Biochemist: A loop tyrosine, next to a cysteine, marks the site on our target, a DUF488 domain-containing protein from Deltaproteobacteria bacterium ADurb.BinA179.

The target sequence is: MPSVTATQSPIITAPLSASRHVRCDQKWLITRQGIESKELIWVPALAPSERLFKRYLGEWKGRDVEKYWPIYVEFFEEELKTKEKLDALRELWHLSSSGISVGLFCYCSSPLHCHRSLIGNFLKNHGATITEYRNLSMMMRHFQ

The starting binder, a nanobody, is: EVQLVESGGGLVQAGGSLRLSCVASGIDIEDSFLAWYRQPPGNERDWVATIVGTYPLYADSVKGRFTVSRDNAKNTLYLQMNSLEPEDTATYYCWDKNEDIWGQGTLVTVSS

Structure prediction before any mutation:
Amino acid sequence: MPSVTATQSPIITAPLSASRHVRCDQKWLITRQGIESKELIWVPALAPSERLFKRYLGEWKGRDVEKYWPIYVEFFEEELKTKEKLDALRELWHLSSSGISVGLFCYCSSPLHCHRSLIGNFLKNHGATITEYRNLSMMMRHFQ
Amino acid sequence: EVQLVESGGGLVQAGGSLRLSCVASGIDIEDSFLAWYRQPPGNERDWVATIVGTYPLYADSVKGRFTVSRDNAKNTLYLQMNSLEPEDTATYYCWDKNEDIWGQGTLVTVSS
Repeated sequence: MPSVTATQSPIITAPLSASRHVRCDQKWLITRQGIESKELIWVPALAPSERLFKRYLGEWKGRDVEKYWPIYVEFFEEELKTKEKLDALRELWHLSSSGISVGLFCYCSSPLHCHRSLIGNFLKNHGATITEYRNLSMMMRHFQ
Repeated sequence: EVQLVESGGGLVQAGGSLRLSCVASGIDIEDSFLAWYRQPPGNERDWVATIVGTYPLYADSVKGRFTVSRDNAKNTLYLQMNSLEPEDTATYYCWDKNEDIWGQGTLVTVSS
């Protein structure tokens, strides 16, 4: 039997601003605040919980990111163990194993301090192929 | 480049109203996660409201008194502040989560 990792379609992480440029079969908006559209499936199950989201907004954002980010990571990684998030991650895995590529989008342009990267790392540790979208034309404009 | 410029602050008596504006350039606010924060004198920056599309979320301290909105044609974020109290005195900032960009702030002073 071939391994599941040998047949997995890639999972792409990207900022929402790049969503029109990402080529994939399904586009998941993984944010606490958002709306469904014809092109984006809103999946708040993979967003920080409302409690963690409000704590981030009210207690941490606007403060020293180097202090709060490790705390945020600890809380979010515990949330990844909840039934709601595991069910969404299993659905994502099943789609990928079925040859369906999925893009995961959130608002931050940089993946550095974004939960999409935490989800990507979790899936990579389970054998998924994860790629962060890079907009080469925007990078080239930086040099002009 | 990406810029956010707040305006509309000033001195107002308690019970009064003000409308703040945040004009964006270099980004399209229609696709943005936008927020208002405020920094009271000598204190840390506190969250006030966020808006995505037409769906706002508010801090408990301002619910029912403040309304966040946007005008995509003018690329402008608004904060309507009613029933102002001295505790609302702060420098108000707009923030774009997508690029992690802050405006310069606009001062609101609420006198008793």

Structural biologist: Every structure and binding outcome here is computed rather than measured. Numbering runs sequentially along each chain, with no antibody scheme. That tyrosine, target Y107, touches binder F33 in CDR1, V52 in CDR2 and N98 in CDR3. The binder's framework also meets target L57, K61 and R63.

Biochemist: How do the binder swaps S32N, Y55N and K97R change affinity?

Structural biologist: They are predicted to raise it, so this variant becomes our template, the best design so far. Binder position 32 still has no steady partner, and 55 keeps its backbone hydrogen bond to target Q33. In CDR3, R97 stays against target C108 but loses the lysine's hydrogen bond to target Y56. Binder D31 now meets target I35, while binder E99 loses its bond to target S109. These mixed changes don't clearly explain the gain.

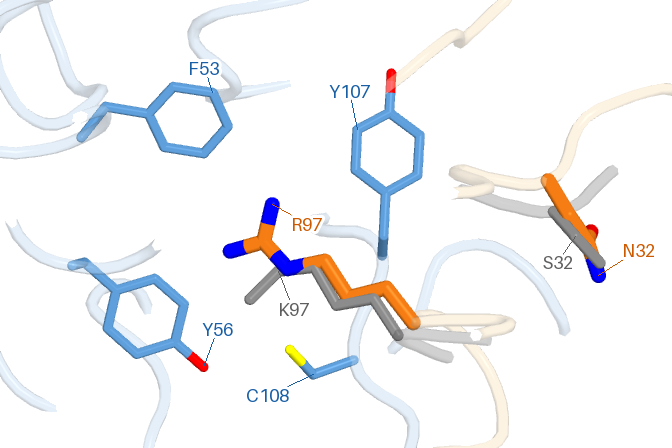
K97R and S32N with target F53, Y56, Y107 and C108, showing old side chains in gray, new ones in orange and target residues in blue. These views use one predicted model apiece and draw its polar contacts as dashes; some don't hold up in repeat predictions, and the text doesn't count them.

Biochemist: Relative to that template, is the T54R variant a tighter or a looser binder?

Structural biologist: Neither; predicted affinity is about the same, and the template stays. Neither residue at this CDR2 position holds a steady target contact, which may explain the tolerance.

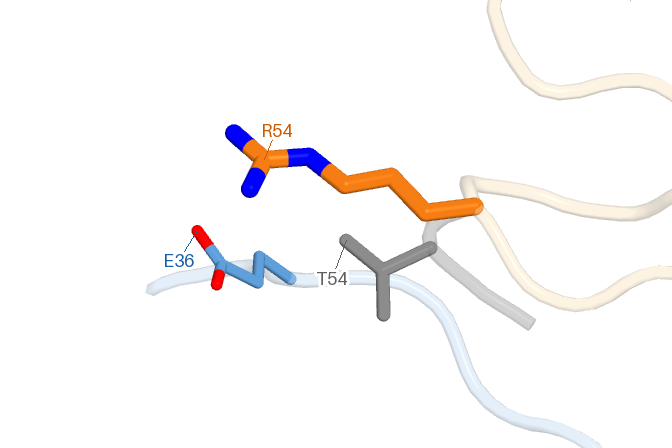
T54R with target E36.

Biochemist: Is the effect of G53L, T54S and N55Y positive, negative or null?

Structural biologist: Strongly negative, by prediction. Binder G53 only grazes target I35, whereas leucine presses against target L16, I35 and L40. Binder Y55 also meets I35, giving up the backbone bond to target Q33. The nanobody shifts, and its F33 leaves target F53. Added CDR2 bulk may be buying new contacts by displacing established ones.

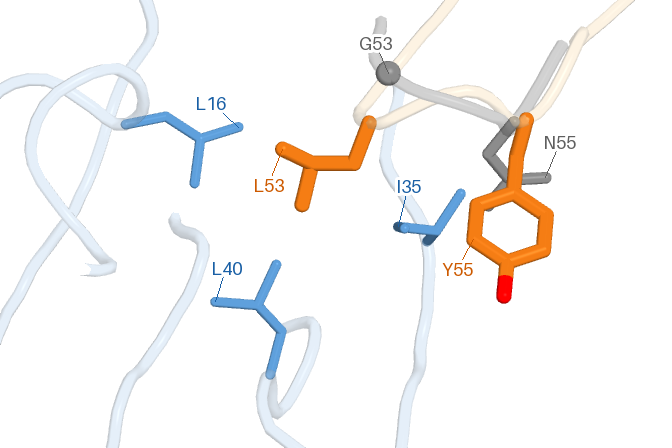
G53L and N55Y with target L16, I35 and L40, the template laid onto the variant's pose.

Biochemist: What do F33S, R97L and N98Q do to affinity?

Structural biologist: They are expected to lower it sharply, and the variant cannot be placed reliably. In the template, binder F33 lies against target Q33, F53 and Y107, binder R97 meets target C108, and binder N98 touches Y107 while its backbone bonds to target S109. Losing the aromatic ring is a plausible cause, but any of these swaps could contribute.

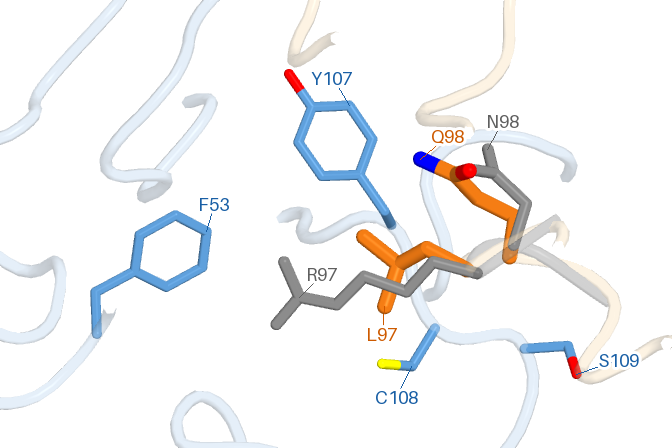
R97L and N98Q laid onto the template's pose, with target F53, Y107, C108 and S109.

Biochemist: Is the variant with T50D, L57M and R97P tighter or looser?

Structural biologist: Far looser, as modelled, with no trustworthy binding geometry. Binder T50 hydrogen-bonds to target Q33 and touches target L57, while the binder's own L57 rests on target Q33, F53 and K54. Aspartate might bury a charge beside the target's leucine, and proline might distort CDR3.

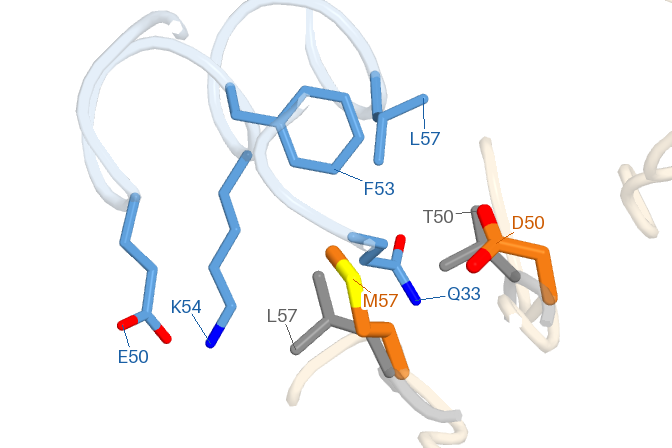
L57M and T50D laid onto the template's pose, with target Q33, E50, F53, K54 and L57.

Biochemist: And T54N, L57I and Y58S: positive, negative or null?

Structural biologist: The computed effect is strongly negative, and the placement is uncertain. Of these CDR2 residues, only L57 steadily touches the target in the template. Isoleucine branches nearer the backbone and may fit poorly against target F53 and K54, though that swap isn't isolated.

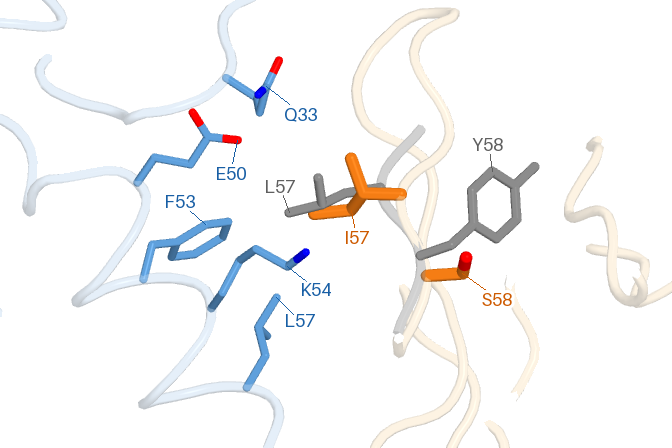
L57I and Y58S with target Q33, E50, F53, K54 and L57.

Biochemist: How does affinity respond to T50S, V52H and T54R?

Structural biologist: It is predicted to fall steeply. Binder S50 keeps the bond to target Q33 but, lacking threonine's methyl, loses target L57. Where valine sits against target Q33, I35 and Y107, histidine trades I35 for G34 and hydrogen-bonds to Y107 and the Q33 backbone. Binder R54 stays free. Perhaps the new bonds don't repay the cost of burying a larger, polar ring.

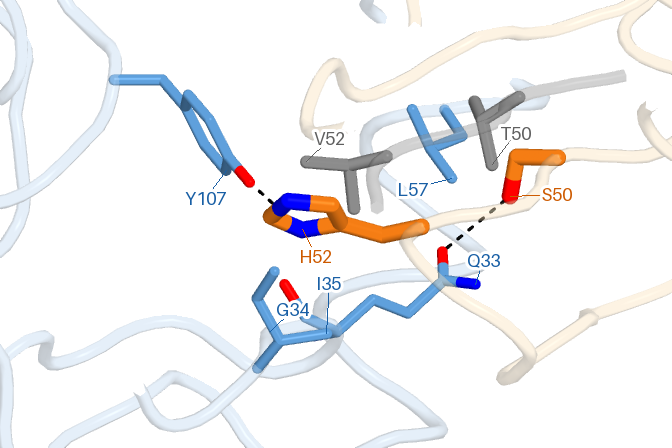
V52H and T50S with target Q33, G34, I35, L57 and Y107.

Biochemist: Does F33D alone make a tighter or a looser binder?

Structural biologist: A much looser one in the prediction, which settles on no dependable arrangement. A small, charged group replaces the ring that rests on target Q33, F53 and Y107. This largely aromatic patch probably offers a carboxylate little in exchange for shedding its water.

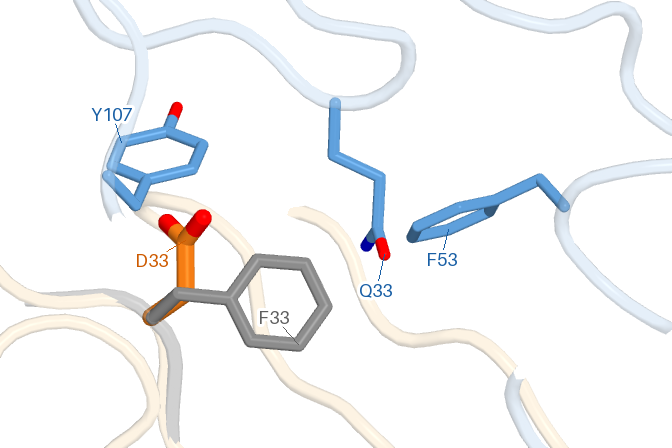
F33D laid onto the template's pose, with target Q33, F53 and Y107.

Biochemist: Is the effect of N32H, T54G and N55G positive, negative or null?

Structural biologist: Negative, as computed. Binder position 32 remains without a partner. Binder G54 gains a backbone bond to target G34, but G55 loses the one to target Q33, and binder R97 moves from target C108 to F53. With binder G53 alongside, the run of glycines may make CDR2 too flexible.

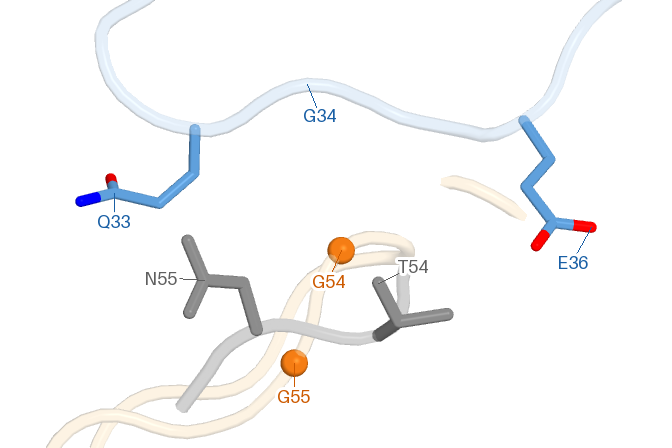
N55G and T54G with target Q33, G34 and E36.

Biochemist: How do D31Y, T50S and V52Y change affinity?

Structural biologist: They are expected to lower it. In CDR1, Y31 gives up target I35 and only brushes target L16. Binder S50 loses the bond to target Q33 and scarcely reaches target L57. Binder Y52 keeps target Q33 and Y107 but exchanges I35 for G34, as histidine does. Compact valine may fit better, although both ring variants also carry T50S.

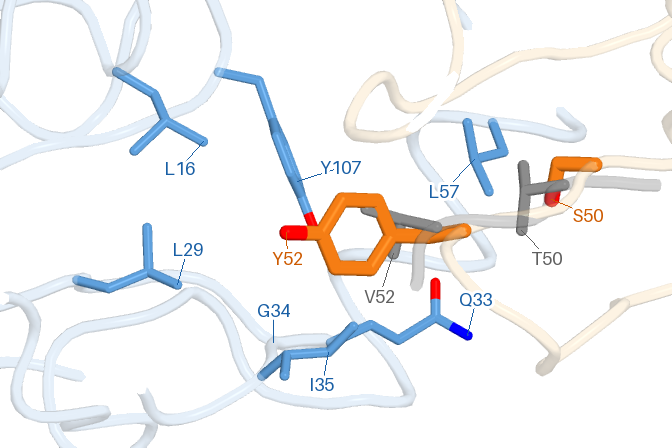
V52Y and T50S with target L16, L29, Q33, G34, I35, L57 and Y107.

Biochemist: Relative to the template, is the variant with T54R, P56T and Y58S tighter or looser?

Structural biologist: Tighter, by prediction, and it becomes the template. Binder R54 just reaches target E36, T56 loses proline's faint touch on target Q33, and position 58 stays out of contact. Binder R97 gains target F53 as binder L57 leaves it, and binder T50 and N55 lose their bonds to Q33. The contacts don't readily explain the gain. Since T54R alone is neutral, replacing proline might reshape CDR2 helpfully, but Y58S could matter too.

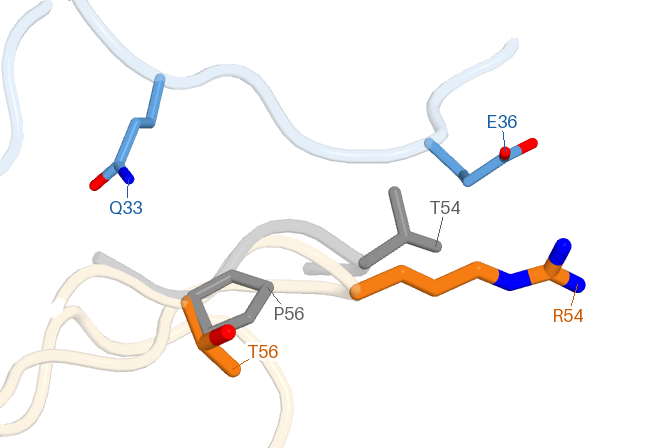
T54R and P56T with target Q33 and E36.

Biochemist: Are V52L, L57Y and N98T together positive, negative or null?

Structural biologist: Strongly negative in the modelling, with no convincing placement. In the template, binder V52 meets target Q33 and Y107, binder L57 meets target K54, and binder N98 holds target Y107 and S109. Larger CDR2 side chains may crowd the interface, and branched threonine may disturb the CDR3 backbone pairing.

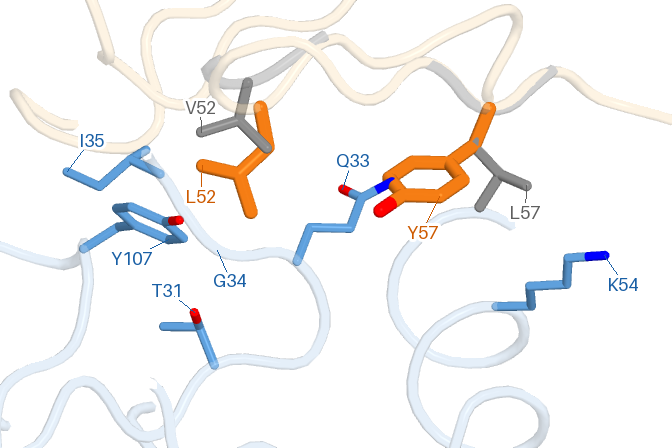
V52L and L57Y laid onto the template's pose, with target T31, Q33, G34, I35, K54 and Y107.

Biochemist: What happens to affinity with F33G, R54T and E99I?

Structural biologist: It is predicted to drop greatly, and the new contacts can't be read with confidence. Binder R54 and E99 only skim target E36 and S109 in the template, whereas binder F33 lies on target F53, L57 and Y107. Given F33D, removing that ring is the likeliest cause.

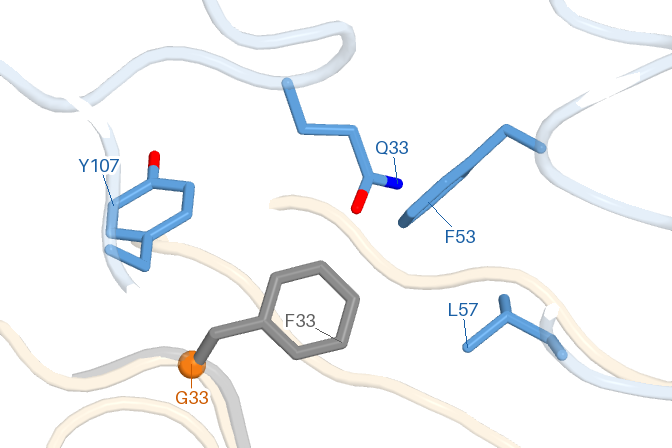
F33G laid onto the template's pose, with target Q33, F53, L57 and Y107.

Biochemist: Is binding tighter or looser with V52S, G53P and R97Y?

Structural biologist: Far looser, as modelled, and the nanobody sits differently. Binder position 52 leaves target Q33 and Y107 for I71 and E74, which binder P53 also grazes. Binder position 97 leaves target F53 and C108 for R51 and F75. The swaps probably spoil the original fit, though their shares can't be separated.

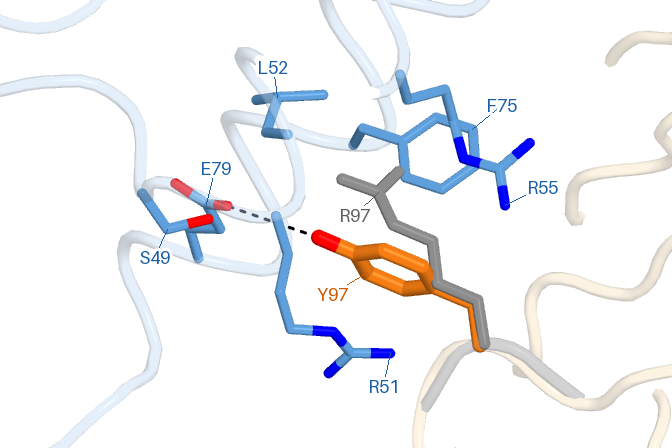
R97Y with target S49, R51, L52, R55, F75 and E79, the template laid onto the variant's pose.

Biochemist: Is the effect of L57D in the binder positive, negative or null?

Structural biologist: Positive, by prediction, and this becomes the template. Leucine simply rests against target K54, whereas aspartate forms a salt bridge with it. That attraction seems to outweigh the nearby negative charge of target E50. Binder E99 also regains its hydrogen bond to target S109, while binder T50 loses touch with target L57.

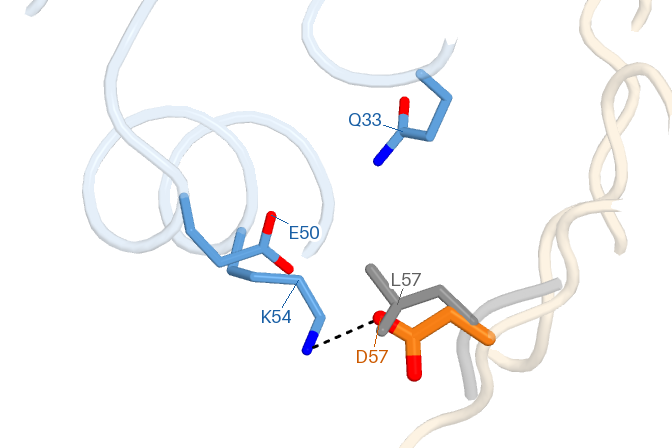
L57D with target Q33, E50 and K54.

Biochemist: How do D57T, E99S and D100L change affinity?

Structural biologist: They are expected to lower it greatly, leaving no reliable orientation. They remove the acidic side chains of binder D57, paired with target K54, binder E99, bonded to target S109, and binder D100, paired with target K61. Lost charge complementarity is a reasonable inference.

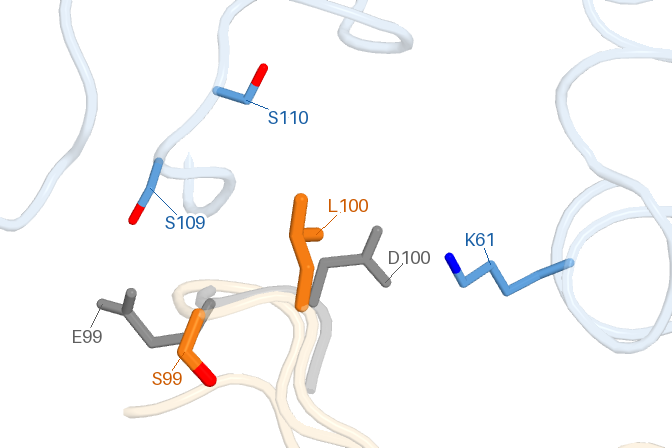
D100L and E99S laid onto the template's pose, with target K61, S109 and S110.

Biochemist: Which design is best overall?

Structural biologist: The L57D variant, which also carries S32N, T54R, Y55N, P56T, Y58S and K97R. It is predicted to bind far better than the starting nanobody. In its confidently modelled interface, binder R54 forms a salt bridge with target E36, and binder N55 bonds to the backbone of target G34.

Its sequence is: EVQLVESGGGLVQAGGSLRLSCVASGIDIEDNFLAWYRQPPGNERDWVATIVGRNTDSADSVKGRFTVSRDNAKNTLYLQMNSLEPEDTATYYCWDRNEDIWGQGTLVTVSS

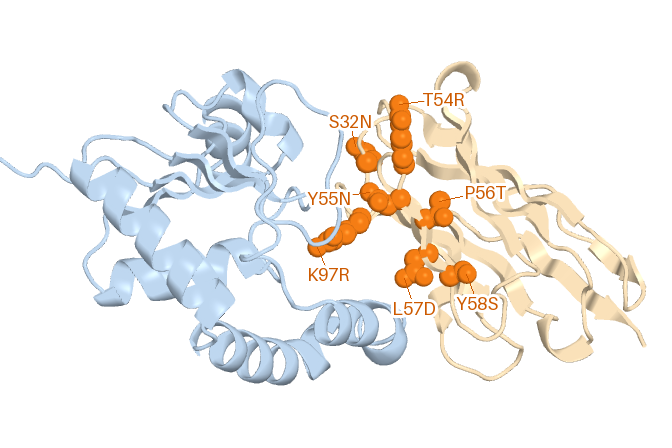
The whole final complex, with the target pale blue, the binder pale orange and side chains that differ from the start as orange spheres.

Biochemist: So what does this target want from a binder?

Structural biologist: The predictions favor an aromatic ring at binder position 33, against target F53, L57 and Y107, and an aspartate at binder 57, facing target K54. Single swaps support both. Less directly, they favor compact binder V52 beside target Q33 and Y107, long binder R97 across target F53 and C108, and binder N98 along target Y107 and S109.

Around that core, the favored design matches charges: binder D100, D46 and R54 pair with target K61, R63 and E36, respectively. Binder aromatics Y37, W47, W95 and W102 cover the target stretch from K54 to G62, though no variant tests them.

The predictions disfavor replacing the binder's F33 ring with a small or charged residue. From combined swaps, they also caution against extra bulk at binder 52 or 53, a glycine run in CDR2, and stripping the acids that face the target's lysines.